# Antibody mutations at the surface of a phage tail assembly protein

A tyrosine on a β-strand marks the site studied here, on a phage tail assembly protein from Nitrosomonadales. The binder is an antibody Fv with a heavy chain (HC) and a light chain (LC). All structures and binding outcomes come from computational prediction, not from experiment.

Target sequence: MAFKLAVSETYPHAVIVQLPGEKTPRKLELDFYRLSQAQLTDLSARSRAGEIDDKQFGREVVAGWSGKAVTDEAGDAIEFSASALEQLLEVYPVPASIVTAFYESIGGAKQKN

Starting design: VH: EVQLVESGGGLVQPGGSLRLSCAASGLTLSKNSMRWVRQAPGKGLEWVSLISKDGNTSYADSVKGRFIISRHNSKNILYLQMNSLRAEDTAVYFCARLPINALFNVWGQGTAVTVSA VL: DIQLTQSPSFLSASVGDRVTITCRASQGILKYLAWYQQKPGRAPKLLIYAADKLQSGVPSRFSGSGSGTVFTLTISSLQPEDFATYYCQQDYDNPWTFGQGTKLEIK

Predicted structure:
Amino acid sequence: MAFKLAVSETYPHAVIVQLPGEKTPRKLELDFYRLSQAQLTDLSARSRAGEIDDKQFGREVVAGWSGKAVTDEAGDAIEFSASALEQLLEVYPVPASIVTAFYESIGGAKQKN
Amino acid sequence: EVQLVESGGGLVQPGGSLRLSCAASGLTLSKNSMRWVRQAPGKGLEWVSLISKDGNTSYADSVKGRFIISRHNSKNILYLQMNSLRAEDTAVYFCARLPINALFNVWGQGTAVTVSA
Amino acid sequence: DIQLTQSPSFLSASVGDRVTITCRASQGILKYLAWYQQKPGRAPKLLIYAADKLQSGVPSRFSGSGSGTVFTLTISSLQPEDFATYYCQQDYDNPWTFGQGTKLEIK
């Protein structure tokens, strides 16, 4: 089977979020943008330079989510939107968890079993 | 290369029906939220309908109850069923994939609908 | 719904002029604003996303600025091909909405 040059523009990845005071980490299924080599280089450079924080990193890499990946207090699905993403990014430590998970998704961090 | 191609526009009488199609290539409709946007002659852009990747639908008030957005996942075609058409529905209709921050933005070239007696 | 109001609705200018178009949102939308150029009979063309990010292939004479409720599109030195209608669009919350448009004509 040949390598198709046209690859998907987004891909799903689980973000593991350890909320303060909870024993079990929560799983947050997000869709990430498949950034080009140039886009990855730019993002990493701005992040290392302190030009963007983890919330802004999240804004730039999260393309969406599906189903009940994010729910309200009643357990009903919150459909993806920029406003919903902003609410998610206010939950500590979701932004840092997204940064870690994003680098894991592209092979930049060590994988756990 | 991502491409969206609309078809199915034409001339129709008030009260009539028409189904628009949007054939997608280079993207998978079931993995994307898709939108219809229209533009009446000499007027601005107006959002019409959304189907989320989960299949949830929403509509502008001006078309609610008359228009139905849908998709056929295996054919990779987005549809807009337009019923009870009115003169004010006359417009060019665009299908679009518009992610947040407009990154990976794609528009079709549009299909014209004219509603007149 | 988030309402976007553009000013001016109509603008007459000469080649070489500096042109500024303003978009005001009815509520805060952070930087979730895009600018499009549209010529008659064509689909809208994305110029600026995230308020100030230039889309690939768009000339650097186009720039965007703003955050919250007030945004501007600037063309630093107007060229003949820039005579078109310009729209702002918010992607902060559904339904996504457009400004009414600014028609830019040759003086």

Numbering runs sequentially along each chain, without an antibody numbering scheme. Binder residues carry HC or LC, and unprefixed residues belong to the target. Initially, CDR-H3 lies against the tyrosine, Y33, and against E9, F80 and A82. CDR-H2 meets D31, W65–G67 and E79, while the LC faces the helix bearing A82, S83 and E86. Each step is built on, and compared with, the best design so far.

## Step 1: HC K53R and LC Y32S

HC K53, in CDR-H2, forms a salt bridge with D31, hydrogen bonds to S66 and rests against W65 and S66. LC Y32, in CDR-L1, lies against A82 and E86 and hydrogen bonds to E86.

Predicted affinity is far lower, and the pair is discarded. The complex is too uncertain to assign contacts. Arginine keeps the charge whereas serine removes a whole ring, making LC Y32S the likelier cause.

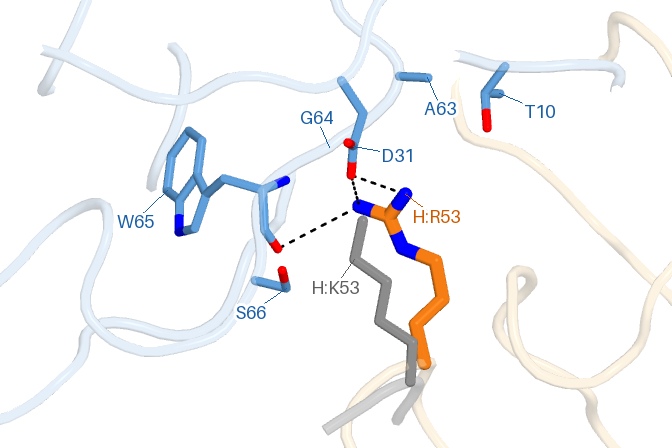
HC K53R near target D31, W65 and S66, with the old side chain in gray, the new one in orange and target residues in blue. Throughout, dashed lines are the polar contacts of just the one model drawn; the text goes by what most predictions agree on, which may be fewer bonds.

## Step 2: HC F104L and LC Y32L

HC F104, in CDR-H3, sits against E9 and Y33, and LC Y32 against the helix at A82 and E86.

This variant is a much poorer predicted binder and is dropped. It has no reliable placement on the target. Leucine keeps both positions hydrophobic, but it lacks a flat ring and cannot hydrogen bond to E86.

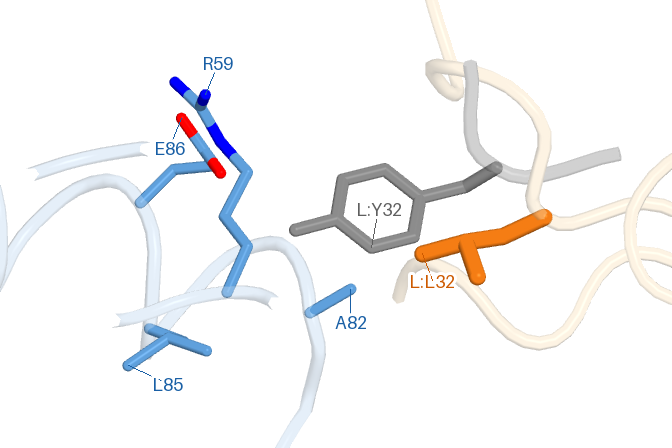
LC Y32L near target R59, A82 and E86.

## Step 3: HC D54Y and LC Y32P

HC D54, in CDR-H2, touches S66 and hydrogen bonds to the G67 backbone. LC Y32 again gives up its contacts with A82 and E86.

The result is a far lower predicted affinity, so the starting design stays. No dependable binding geometry emerges. Tyrosine may crowd the target loop, and proline may distort CDR-L1 as well as removing its ring.

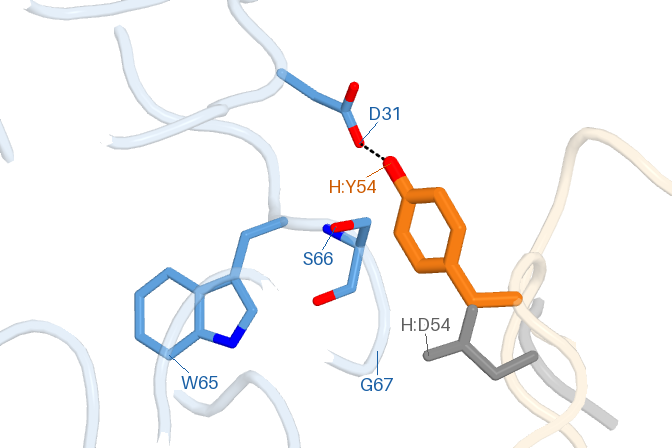
HC D54Y near target W65, S66 and G67.

## Step 4: HC F104L and LC Y92F

HC F104 contacts E9 and Y33. LC Y92, in CDR-L3, lies along A82 and S83, making backbone-to-backbone hydrogen bonds with them.

Predicted affinity is essentially unchanged, and neither mutation is retained. Both new residues preserve the old contacts, consistent with a dispensable hydroxyl at LC 92. Since HC F104L is tolerated here, LC Y32L probably explains the loss in step 2.

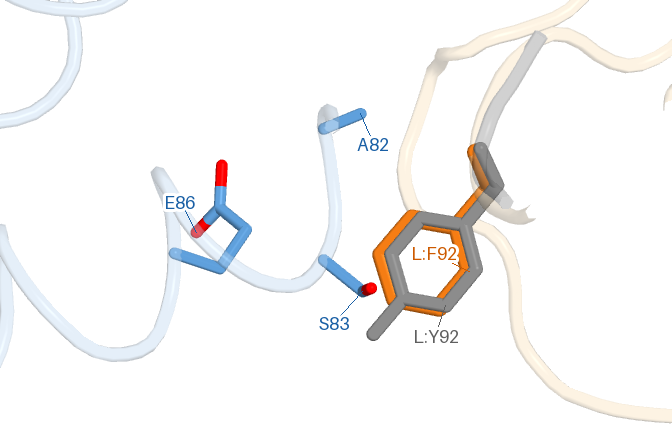
LC Y92F near target A82, S83 and E86.

## Step 5: HC R97L and HC I100D

Both positions are in CDR-H3. HC R97 forms a salt bridge with E9. HC I100 nestles against F80 and A82 while its backbone hydrogen bonds to Y33.

The pair gives a poorer predicted binder and is set aside. HC L97 has no persistent target contact. HC D100 keeps the Y33 bond and F80 contact and hydrogen bonds to the A82 backbone. The lost salt bridge and the cost of placing a carboxylate beside F80 could both contribute.

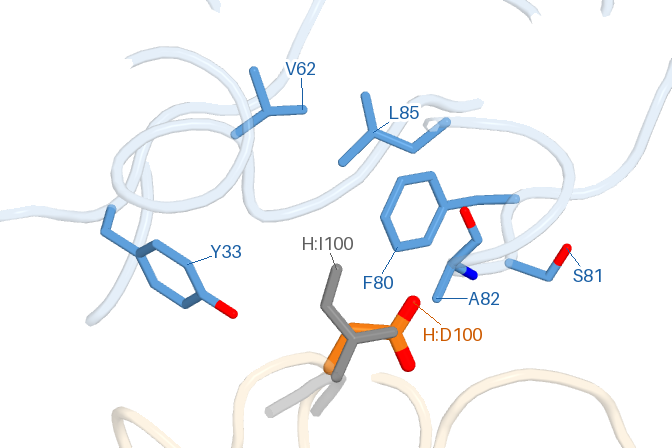
HC I100D near target Y33, F80 and A82.

## Step 6: HC N56S and LC D93S

HC N56, in CDR-H2, grazes E79, and LC D93, in CDR-L3, hydrogen bonds to S83.

With both serines, predicted affinity is lower, and they are not kept. HC S56 loses touch with the target, and LC S93 only brushes S83. Serine may be too short to reach these polar partners.

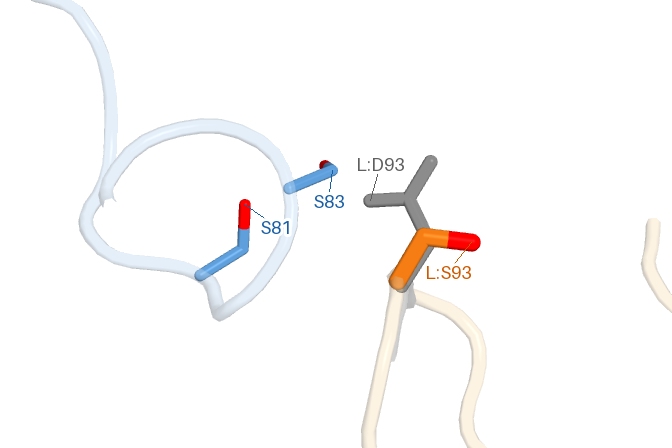
LC D93S near target S81 and S83.

## Step 7: HC N56K and HC I100R

HC N56 lies at the fringe of E79, while HC I100 contacts Y33, F80 and A82.

Predicted affinity stays about level, leaving the starting design in place. HC K56 skims A77 without pairing with E79. HC R100 instead reaches the backbone of R59 and V62, and HC N101 settles against Y33. The new interactions may roughly repay those lost.

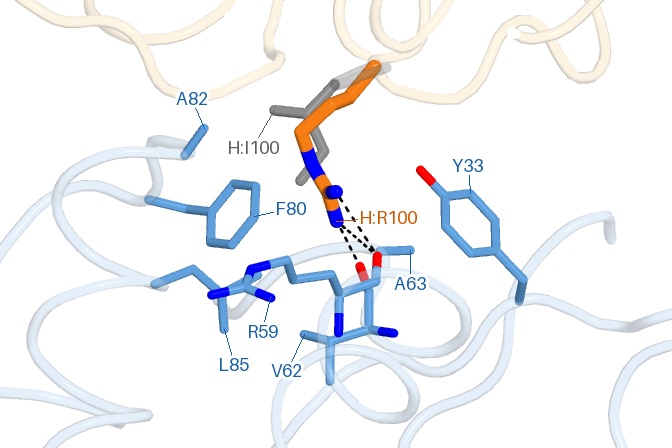
HC I100R near target Y33, R59, V62 and F80.

## Step 8: HC L103V and HC F104Y

These CDR-H3 neighbors both rest on Y33, and HC F104 also touches E9.

The variant is a comparable predicted binder and is not adopted. HC V103 makes only glancing contact with Y33 and Q39, and HC Y104 retains just E9. This side of Y33 appears to tolerate looser packing.

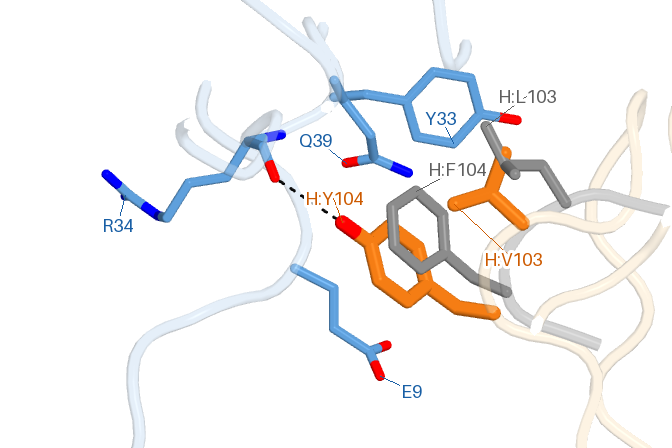
HC F104Y and HC L103V near target E9, Y33 and Q39.

## Step 9: LC Y32E and LC D93L

Both original residues hydrogen bond to the same helix, LC Y32 at E86 and LC D93 at S83.

Far lower predicted affinity rules this pair out. The modelled complex is too doubtful to interpret. Glutamate could repel E86, and leucine cannot hydrogen bond to S83. However, serine, leucine and proline at LC 32 also accompany large losses, so the missing tyrosine is the simplest shared explanation.

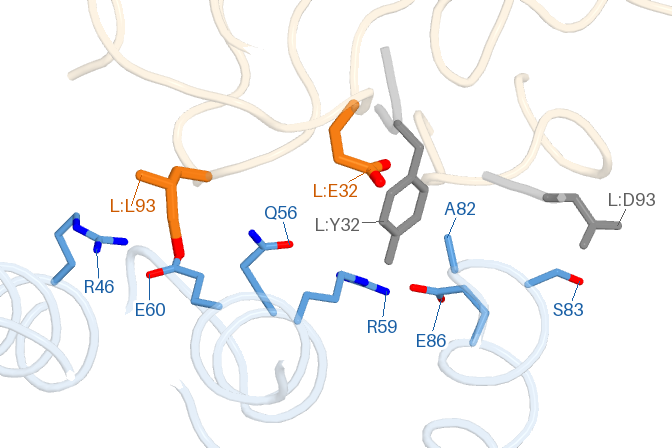
LC Y32E and LC D93L near target A82, S83 and E86.

## Step 10: HC P99T and HC F104R

In CDR-H3, HC P99 just reaches Y33, and HC F104 lies against E9 and Y33.

Predicted affinity is higher, and this becomes the best design so far. HC T99 remains marginal to Y33, while HC R104 rests on it with no salt bridge to E9. HC I100 gains contact with S81 but loses its backbone bond to Y33. LC K53, in CDR-L2, is no longer close to the similarly charged R46. Removing proline may let the loop reseat, and arginine can stack on an aromatic ring, but neither mutation is tested alone.

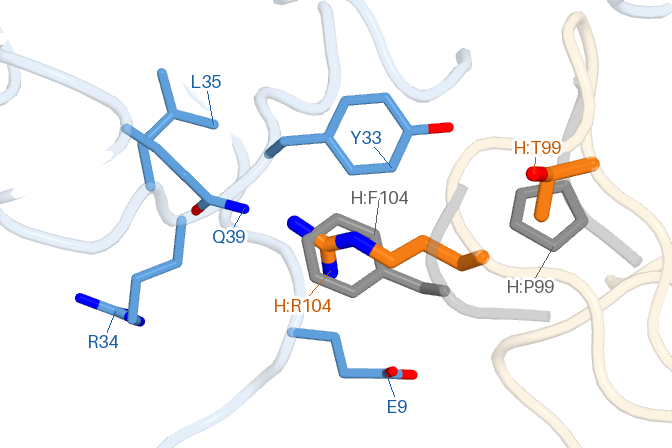
HC F104R and HC P99T near target E9, Y33 and L35.

## Step 11: HC A102P and LC K53R

Neither HC A102, in CDR-H3, nor LC K53 makes lasting contact with the target in the current design.

This is a poorer predicted binder, so the step 10 design stands. LC R53 forms a salt bridge with E60 but also approaches positive R46. HC P102 makes no stable contact, yet its neighbors shift: HC N101 gains Y33, HC L103 loses it and HC I100 leaves S81. Repulsion or a constrained loop may outweigh the new bridge.

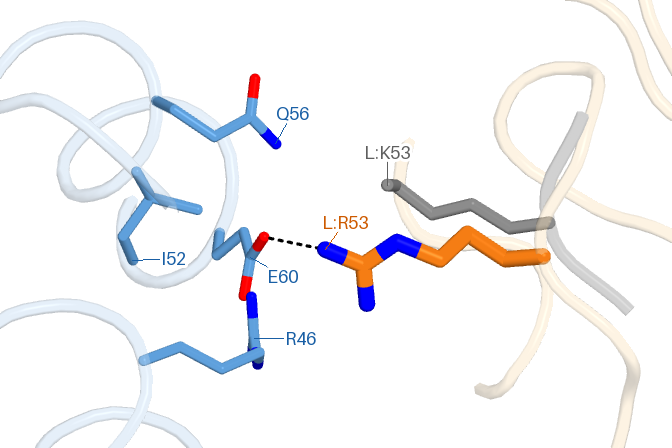
LC K53R near target R46, Q56 and E60.

## Step 12: LC Y92F and LC W96L

In CDR-L3, LC Y92 lies against A82 and S83, now with a backbone bond to S83 alone. LC W96 has no regular target contact.

The variant is a better predicted binder, and both mutations carry forward. LC F92 bonds to the backbones of A82 and S83 and rests on S83, while LC L96 stays off the target. In CDR-H2, HC K53 regains W65 and HC N56 hydrogen bonds to E79, although acidic HC D54 also nears E79. Position 96 typically faces the HC, so a smaller residue may let the loops resettle. That remains an inference, as the two mutations arrive together.

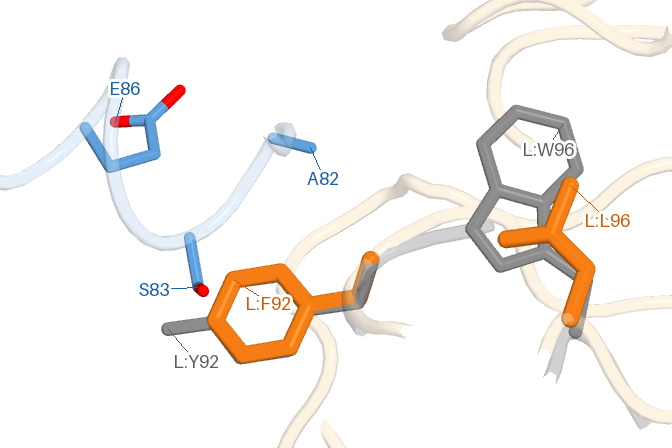
LC Y92F and LC W96L near target A82, S83 and E86.

## Step 13: HC I100F and HC R104Y

HC I100 currently contacts F80 and A82, and HC R104 contacts Y33.

Predicted affinity is higher again, making this the best design so far. HC F100 spans F80, S81 and A82, and HC Y104 lies against Y33. The gain comes even though HC K53 loses W65, LC D93 loses its hydrogen bond to S83, and LC K53 returns near R46. The broader ring at HC 100 plausibly covers its patch better, though the tyrosine may share the credit.

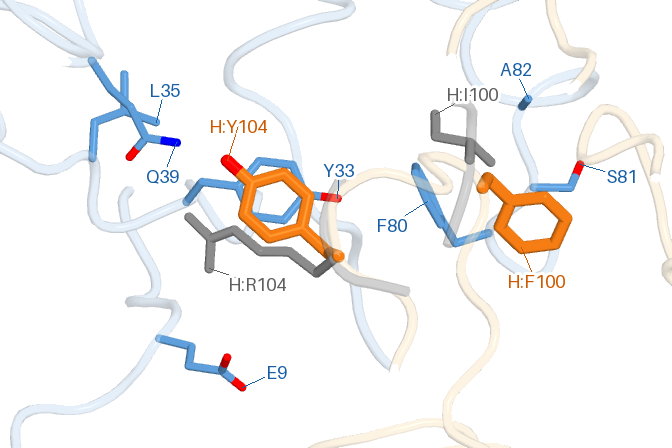
HC I100F and HC R104Y near target Y33, F80, S81 and A82.

## Step 14: HC S52K and HC K53N

In CDR-H2, HC S52 now only brushes E79. HC K53 forms its salt bridge with D31 and its hydrogen bond to S66.

A much poorer predicted binder results, and the pair is rejected. HC K52 forms a salt bridge with E79, but HC N53 disengages and HC D54 loses its bond to G67. Moving the positive charge one position apparently cannot replace the hold on D31 and the adjacent loop, even with HC D54 no longer near E79.

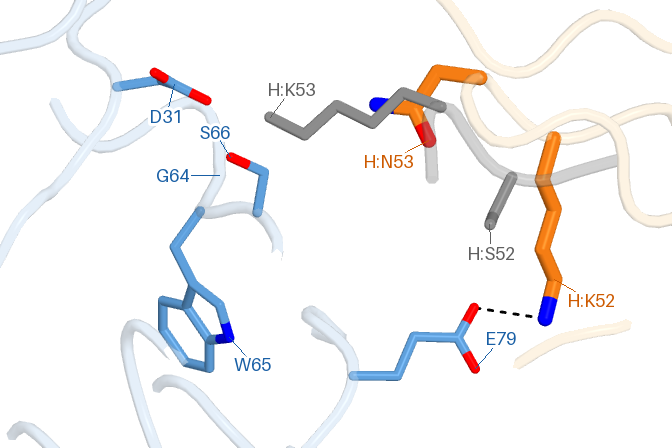
HC K53N and HC S52K near target D31, S66 and E79.

## Step 15: HC L27I and HC R97Q

HC L27, in CDR-H1, grazes E9, the salt bridge partner of HC R97.

Predicted affinity is far lower, and neither mutation is kept. Both new residues lose contact with the target. HC Y104 shifts from Y33 to E9, and HC L103 takes up Y33. As in step 5, removing the charge at HC 97 accompanies a loss, which points to the E9 salt bridge as the likely cause.

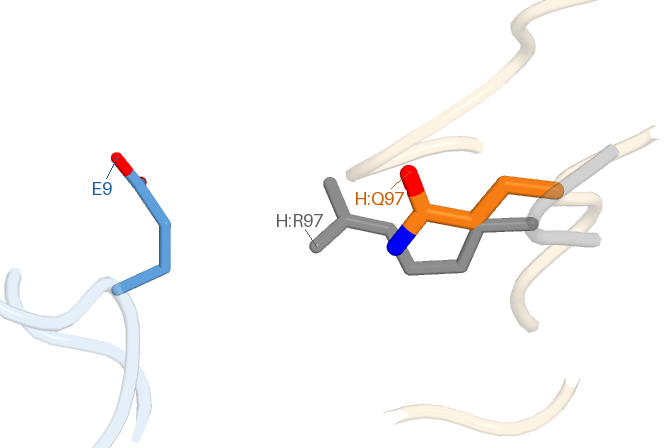
HC R97Q near target E9.

## The best design and what the target favors

The step 13 design is the best overall, with far higher predicted affinity than the start and a confidently modelled interface. It carries HC P99T, I100F and F104Y, and LC Y92F and W96L.

Final design: VH: EVQLVESGGGLVQPGGSLRLSCAASGLTLSKNSMRWVRQAPGKGLEWVSLISKDGNTSYADSVKGRFIISRHNSKNILYLQMNSLRAEDTAVYFCARLTFNALYNVWGQGTAVTVSA VL: DIQLTQSPSFLSASVGDRVTITCRASQGILKYLAWYQQKPGRAPKLLIYAADKLQSGVPSRFSGSGSGTVFTLTISSLQPEDFATYYCQQDFDNPLTFGQGTKLEIK

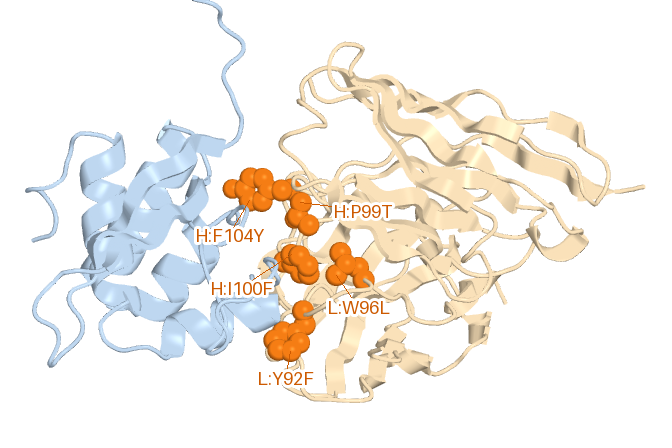
The final complex, with the target in pale blue, the binder in pale orange and side chains that differ from the start as orange spheres.

The predictions favor tyrosine at LC 32 against A82 and E86, arginine at HC 97 for E9, and lysine at HC 53 for D31 and S66. Every variant altering one of these is a poorer predicted binder or, for HC 97, loses its bridge as well, though each also carries a second mutation. Around them, the favored design places phenylalanine at HC 100 over F80–A82 and another at LC 92, where the backbone bonds to A82 and S83. HC 104, beside Y33, accepts several sizeable side chains. Polar residues at HC 54, HC 56 and LC 93 suit G67, E79 and S83, and threonine at HC 99 and leucine at LC 96 accompany predicted gains with little or no direct contact.

The predictions argue against removing the LC 32 ring, neutralizing HC 53 or HC 97, or shortening both HC 56 and LC 93 to serine. They also caution against pursuing a new salt bridge where it brings like charges together or costs established contacts.